# Fitting an antibody Fv to a bacterial DUF6922 protein

A loop tyrosine of the target, a bacterial DUF6922 domain-containing protein, meets both the heavy chain (HC) and light chain (LC) of the starting antibody Fv. All structures and effects described here are computed predictions and may not reflect real binding.

Target: MKSKIPENIAPCFWSYNIEDIDLKKDKEMVITRILNYGSPERIKWLYSVYAEDDVKDVVLNPGRGKWFKKVLNFWETMLKIEIPKSKKEKAIFRLDPF

Starting binder: VH: EVQLVESGGGLVQPGGSLRLSCAASEFTLSSYDMSWVRQAPGKGLEWVSVIYTNGSTHYADSVKGRFTISRDNSKNTLYLQMNSLRAEDTGVYYCARQRMLIPVYWGQGTLVTVSS VL: DIQMTQSPSSLSASVGDRVTITCQASQDIFFHLNWYQQKPGKAPKLLIFDLDDLVTGVPSRFSASGSGTDFTFTISSLQPEDIATYYCHQYFGGVTTFGQGTRLEIK

In silico complex, binder last:
Amino acid sequence: MKSKIPENIAPCFWSYNIEDIDLKKDKEMVITRILNYGSPERIKWLYSVYAEDDVKDVVLNPGRGKWFKKVLNFWETMLKIEIPKSKKEKAIFRLDPF
Amino acid sequence: EVQLVESGGGLVQPGGSLRLSCAASEFTLSSYDMSWVRQAPGKGLEWVSVIYTNGSTHYADSVKGRFTISRDNSKNTLYLQMNSLRAEDTGVYYCARQRMLIPVYWGQGTLVTVSS
Amino acid sequence: DIQMTQSPSSLSASVGDRVTITCQASQDIFFHLNWYQQKPGKAPKLLIFDLDDLVTGVPSRFSASGSGTDFTFTISSLQPEDIATYYCHQYFGGVTTFGQGTRLEIK
């Protein structure tokens, strides 16, 4: 896999040093960021790096609090998968502090 | 409750410097992305700068090279060092706590006036 | 940078009126848009995030819709306490900008 992230993709990783991102080791984070902040161009790049099964696996096991609700619902539909409700509820970003 | 209190605003001549502070309470500042947003008198909101939890920073083009965002975790305080100030930097400066790039909690603001 | 253009810059409306404010992005931002309310002398307050999600406690008369580059903010029945300046805000890909604002007044 290429470790170089294109300039139009790099803004999705605002909290990372781009040179430190490893596309193999950081697969879950990279897929999560691109799906949440992606454009058609960024999604095309994502599929040039990862297989659809990799993308499905990440969406089926979504990180806790890492997803906008509308985004997660969209990709569940587009990928034709069903995320278990308890996982889905935990993955959705909340504004409220405790 | 979450509180953000800005201070350090005032009157300064063009070319001068000023350091703004934003004291955070009821949360650990370093656990959140923090930003500065300003508003010129009678004008709209303009994003200025952000510091992310990992310490990386980003700036609007209008302030890049003149302003430095930083934090002191031991004091739970966010800073904005403003150098080479210009009249167009005049405005109210808000600090904000972000969640996933969304400014959610805002302070009351501190006024900066750049005038001869 | 992504420019956000609001229309109108100001408007006056009567209590009970339906108020619509539009926001246009200079490029596709999908649904990564927020709406803020700022009352005179106060800090901005987040009303709507992630396109159309109301913050807890925001009255249901506020709503928003849109996608891509064109977005709409609506107050279904204007109340006196809704006098404010309203801002759209994009957060696509870590680079954020605000619209120039729409000042709303009561006739």

That tyrosine is Y37. Binder residues carry HC or LC and are numbered sequentially along each chain; residues without a prefix belong to the target. Each step is made from, and compared with, the reference, meaning the best design so far.

1. What happens to predicted affinity when LC G93S is introduced? It holds steady, and the reference stays. This CDR-L3 glycine only grazes target P11, as does the serine. A salt bridge appears elsewhere, between LC D50 and target K70, without evident benefit.

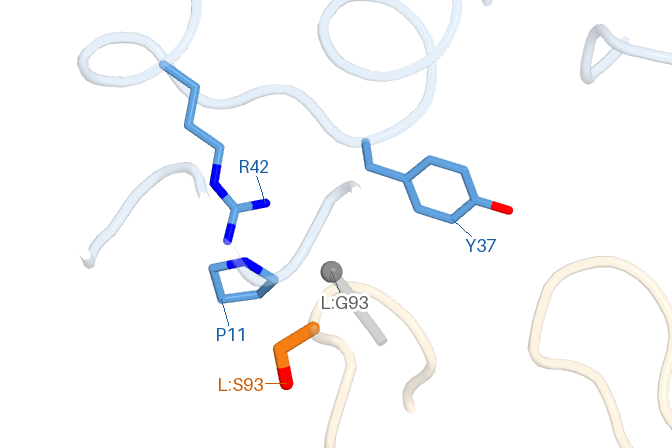
LC G93S beside target P11, Y37 and R42, with the old side chain gray, the new one orange and target residues blue. Each close-up shows one of several predicted models, with close polar atoms joined by dashes; a bond that most other predictions lack is treated as absent in the text.

2. Should LC D52T be avoided? Not necessarily; it is predicted to be neutral, and the reference stays. In CDR-L2, a salt bridge to target K70 becomes a hydrogen bond, suggesting that the negative charge is dispensable here. Meanwhile, LC F30 shifts from target S39 and P40 to V71 and F74.

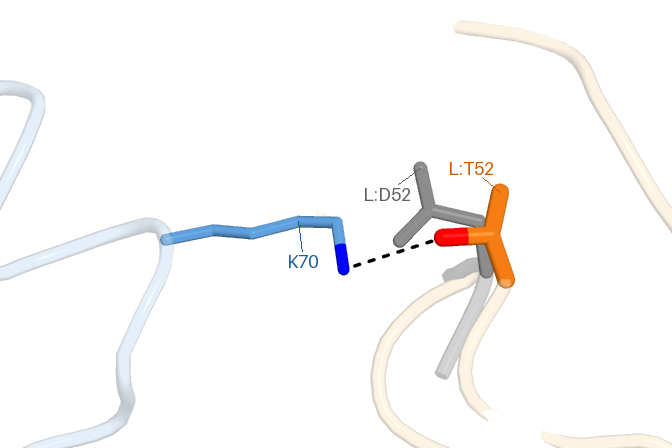
LC D52T beside target K70.

3. Would LC L51K+G94L be a setback? Yes, modelled binding worsens, and the pair is dropped. The CDR-L2 lysine lies against target K70, as the leucine did, while the new CDR-L3 leucine turns faint contact with P11 and W14 into packing. Pairing two positive side chains may cost more than that packing earns, but neither substitution is tested alone.

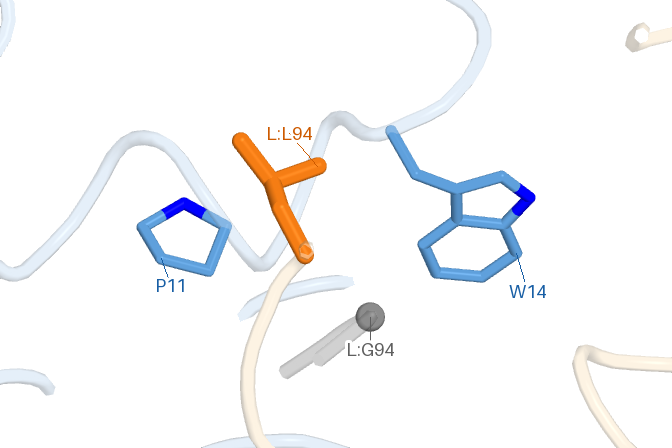
LC G94L beside target P11 and W14.

4. With HC Y52E+Y105R and LC D52Y, does the binder become less sticky? Yes, it is predicted to be less sticky, and none is kept. In the reference, HC Y52 in CDR-H2 rests against target W14 and S15, HC Y105 in CDR-H3 brushes L95 and P97, and LC D52 pairs with K70. The variant cannot be placed reliably, so its contacts are unknown. Losing aromatic packing at W14 is one possible cause.

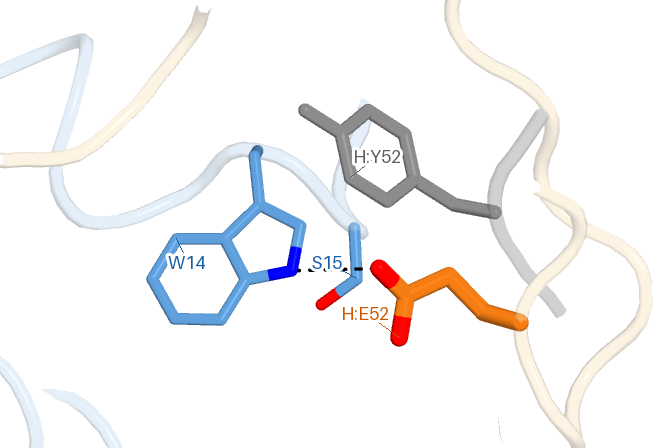
HC Y52E beside target W14 and S15.

5. What does LC F49L do to affinity? Computed affinity stays level, so the reference stands. This framework position trades contact with target L95 for F93, and the gains elsewhere include a salt bridge from LC D53 to target K69. Either hydrophobic side chain seems to suit this nonpolar stretch.

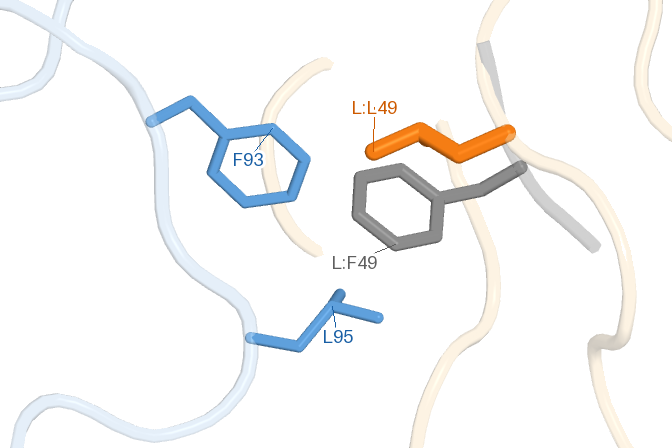
LC F49L beside target F93 and L95.

6. Should HC M100K + LC Y91F be avoided? No, the pair boosts predicted binding and gives a new reference. The CDR-H3 lysine keeps methionine's contacts with target F68 and F93, but loses those with K66 and Y37, including a backbone hydrogen bond to Y37. In CDR-L3, LC F91 still meets Y37 and F68 without its hydroxyl. Among other shifts, LC F30 and LC F31 reach target F74. A positive charge can sit favorably beside aromatic rings, and phenylalanine is easier to bury than tyrosine, so either substitution could contribute.

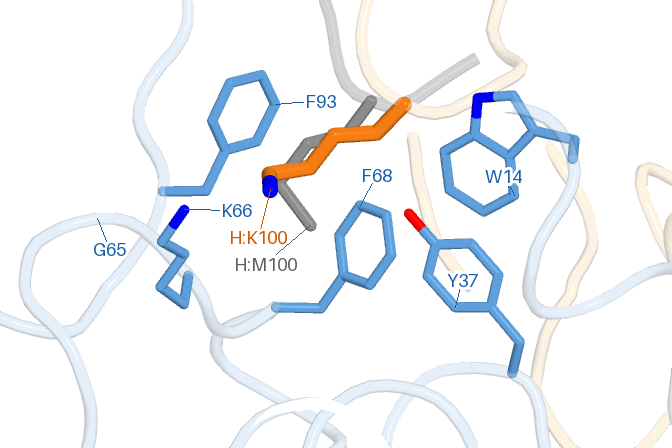
HC M100K among target W14, Y37, G65, K66, F68 and F93.

7. Would HC D33L+S56T with LC T56I be a move backward? No, the prediction is more like standing still, and the reference remains. HC L33 in CDR-H1 replaces a hydrogen bond to target W14 with packing, while HC T56 in CDR-H2 loses a faint touch there. LC I56 in CDR-L2 leaves P97 for L95 and D96, adding a backbone hydrogen bond to L95. The gains and losses may cancel.

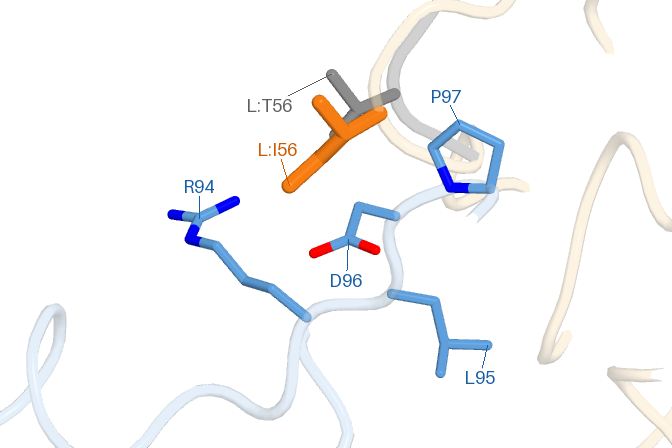
LC T56I beside target R94, L95, D96 and P97.

8. With HC R99E and LC L33V+F92H, does the binder become less sticky? No, it is expected to be stickier, and this becomes the reference. HC E99 in CDR-H3 keeps contact with target F93 and L95 despite the charge reversal. LC position 33 in CDR-L1 has no lasting target contact before or after. In CDR-L3, LC H92 retains S39 but loses packing and a backbone hydrogen bond with R42. These contacts do not explain the gain.

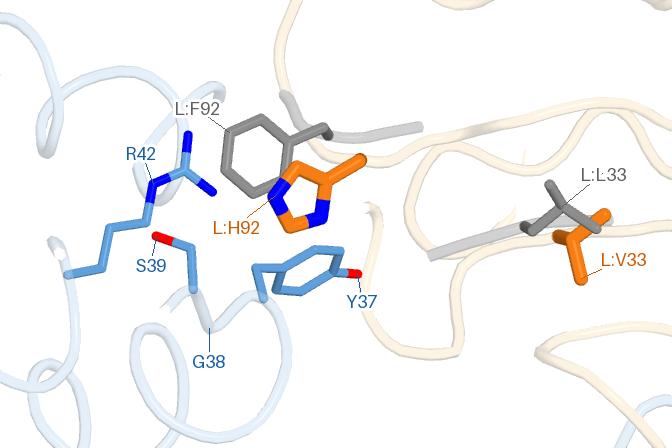
LC L33V+F92H with target Y37, G38, S39 and R42.

9. What happens to affinity when HC L101K + LC F91I is introduced? Predicted affinity holds steady, and neither is carried forward. The CDR-H3 lysine keeps target W14, gives up Y37 and hydrogen-bonds to the backbone of P11. The isoleucine keeps Y37 but loses F68, which LC H32 now touches, perhaps compensating.

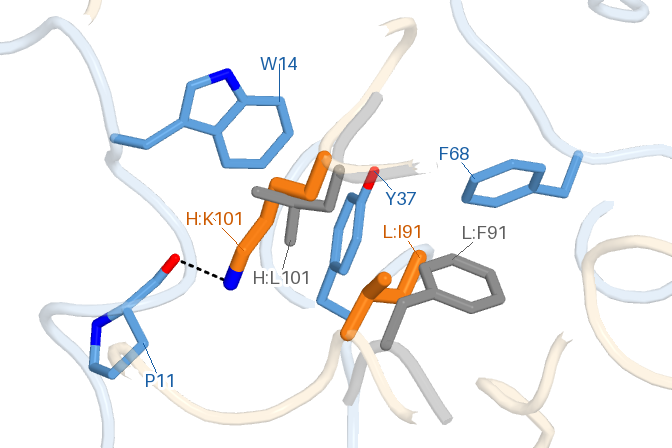
HC L101K + LC F91I with target P11, W14, Y37 and F68.

10. Should LC L51N+F91V be avoided? Not necessarily; the modelled effect is neutral, and the reference is unchanged. Asparagine lies against target K70 much as leucine does. The small valine loses F68 and only skims Y37, but LC H92 gains a hydrogen bond to the Y37 backbone and contact with G38. This neighbor may make up for the missing ring.

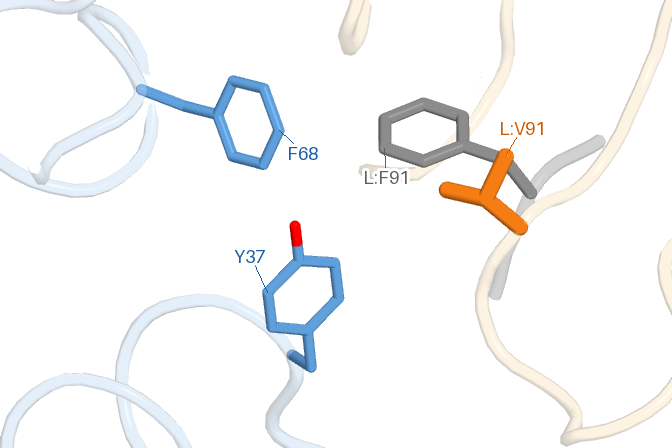
LC F91V beside target Y37 and F68.

11. Would LC D52Q+D53M set this binder back? Yes, predicted binding worsens, so both aspartates stay. Their CDR-L2 salt bridges vanish: glutamine hardly reaches target K70, and methionine rests against K69 without pairing with its charge. Given step 2, the cost may come from losing LC D53, or from removing both acids beside these lysines at once.

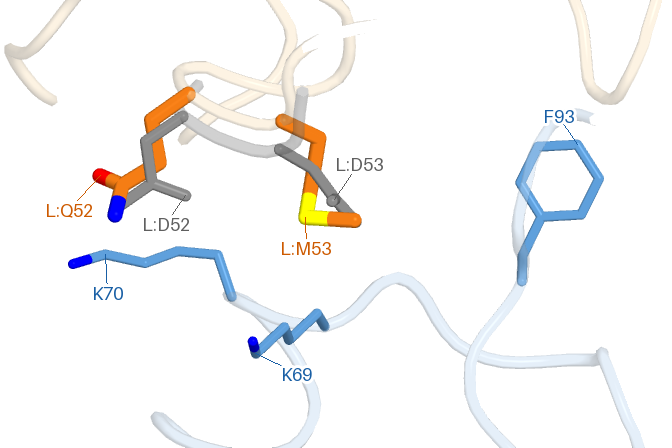
LC D52Q+D53M with target K69, K70 and F93.

12. With LC H32N, does the binder become less sticky? No, it is predicted to be stickier, and it becomes the reference. Like histidine, this CDR-L1 asparagine hydrogen-bonds to the backbone of target N36 and lies against Y37. LC F30 now reaches N36, and LC H92 reaches Y37 and G38, although HC L101 leaves Y37 and LC D52 loses its salt bridge to K70. The smaller side chain plausibly lets the light-chain loops settle closer while keeping the hydrogen bond.

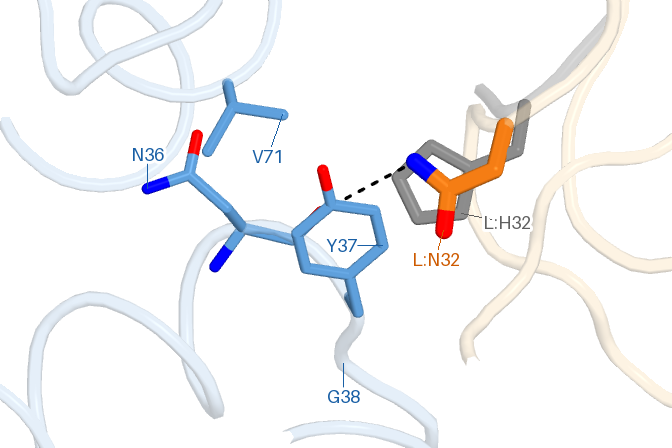
LC H32N beside target N36, Y37, G38 and V71.

13. What happens to affinity with HC N54W + LC N32Y? Computed affinity falls sharply, and the pair is discarded. The CDR-H2 tryptophan still touches target S15 but loses asparagine's hydrogen bond to its backbone. The tyrosine extends hydrogen bonding from the N36 backbone to those of Y37 and G38, yet LC F30 loses N36 and G38, and LC D28 loses P40. Added bulk may push neighbors away, though either substitution could be responsible.

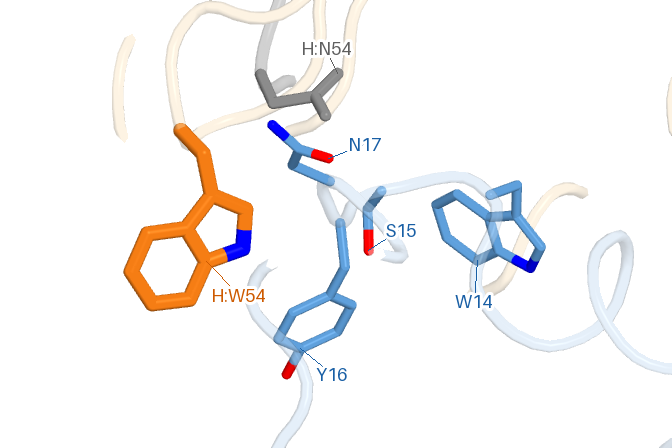
HC N54W beside target W14, S15, Y16 and N17.

14. Should LC D52N be avoided? Not necessarily; it is expected to be neutral, and the reference stays. By now the aspartate only brushes target K70, and asparagine does the same. With no salt bridge left to break, removing this charge seems to matter little.

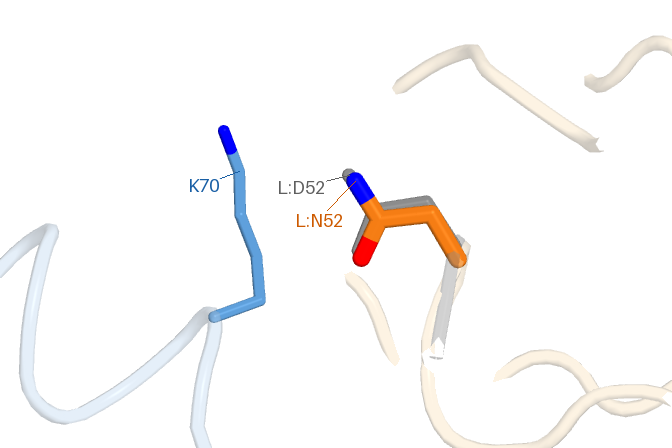
LC D52N beside target K70.

15. Would HC L101Q with LC F30S+D52S be a move backward? Yes, modelled binding worsens, and none is kept. HC Q101 preserves contact with target W14, and LC position 52 stays marginal to K70. In CDR-L1, LC S30 exchanges the ring's contacts with N36, G38, V71, F74 and W75 for a hydrogen bond to the G38 backbone. That lost packing is a likely cause, although the salt bridge from LC D53 to target K69 also disappears.

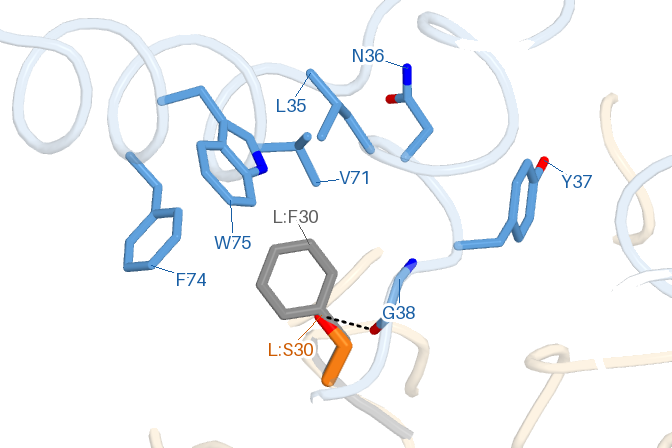
LC F30S among target L35, N36, Y37, G38, V71, F74 and W75.

The best design is the reference from step 12, which carries HC R99E+M100K and LC H32N+L33V+Y91F+F92H and is predicted to bind far better than the start. In its confidently modelled interface, HC K100 regains target K66 and the backbone hydrogen bond to Y37, and also bonds to the G65 backbone. LC H92 hydrogen-bonds to target R42.

Final binder: VH: EVQLVESGGGLVQPGGSLRLSCAASEFTLSSYDMSWVRQAPGKGLEWVSVIYTNGSTHYADSVKGRFTISRDNSKNTLYLQMNSLRAEDTGVYYCARQEKLIPVYWGQGTLVTVSS VL: DIQMTQSPSSLSASVGDRVTITCQASQDIFFNVNWYQQKPGKAPKLLIFDLDDLVTGVPSRFSASGSGTDFTFTISSLQPEDIATYYCHQFHGGVTTFGQGTRLEIK

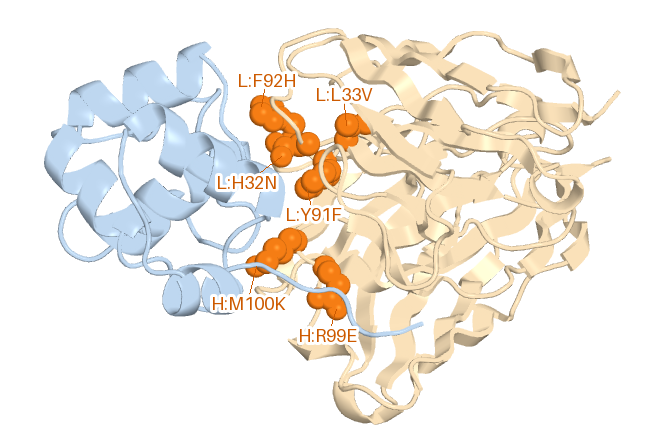
The final complex, with the target pale blue, the binder pale orange and side chains that differ from the start as orange spheres.

What does this target want from a binder? The predictions favor a close fit around Y37, most clearly through a compact hydrogen-bonding asparagine at LC 32. They also favor aromatic rings at LC 30 and LC 31 against V71 and F74, an acid at LC 53 facing K69, and tyrosine at HC 52 with asparagine at HC 54 along W14 and S15. The best design adds lysine at HC 100 beside F68 and F93, glutamate at HC 99 and histidine at LC 92. Apart from LC 32, these preferences are inferred from contacts and combined substitutions.

There appears to be latitude at LC 52, and among hydrophobic side chains at LC 49 and LC 91. The predictions disfavor combinations that put bulky rings at LC 32 and HC 54, strip the ring from LC 30 or HC 52, remove both acids at LC 52 and LC 53, or place a lysine at LC 51 next to target K70.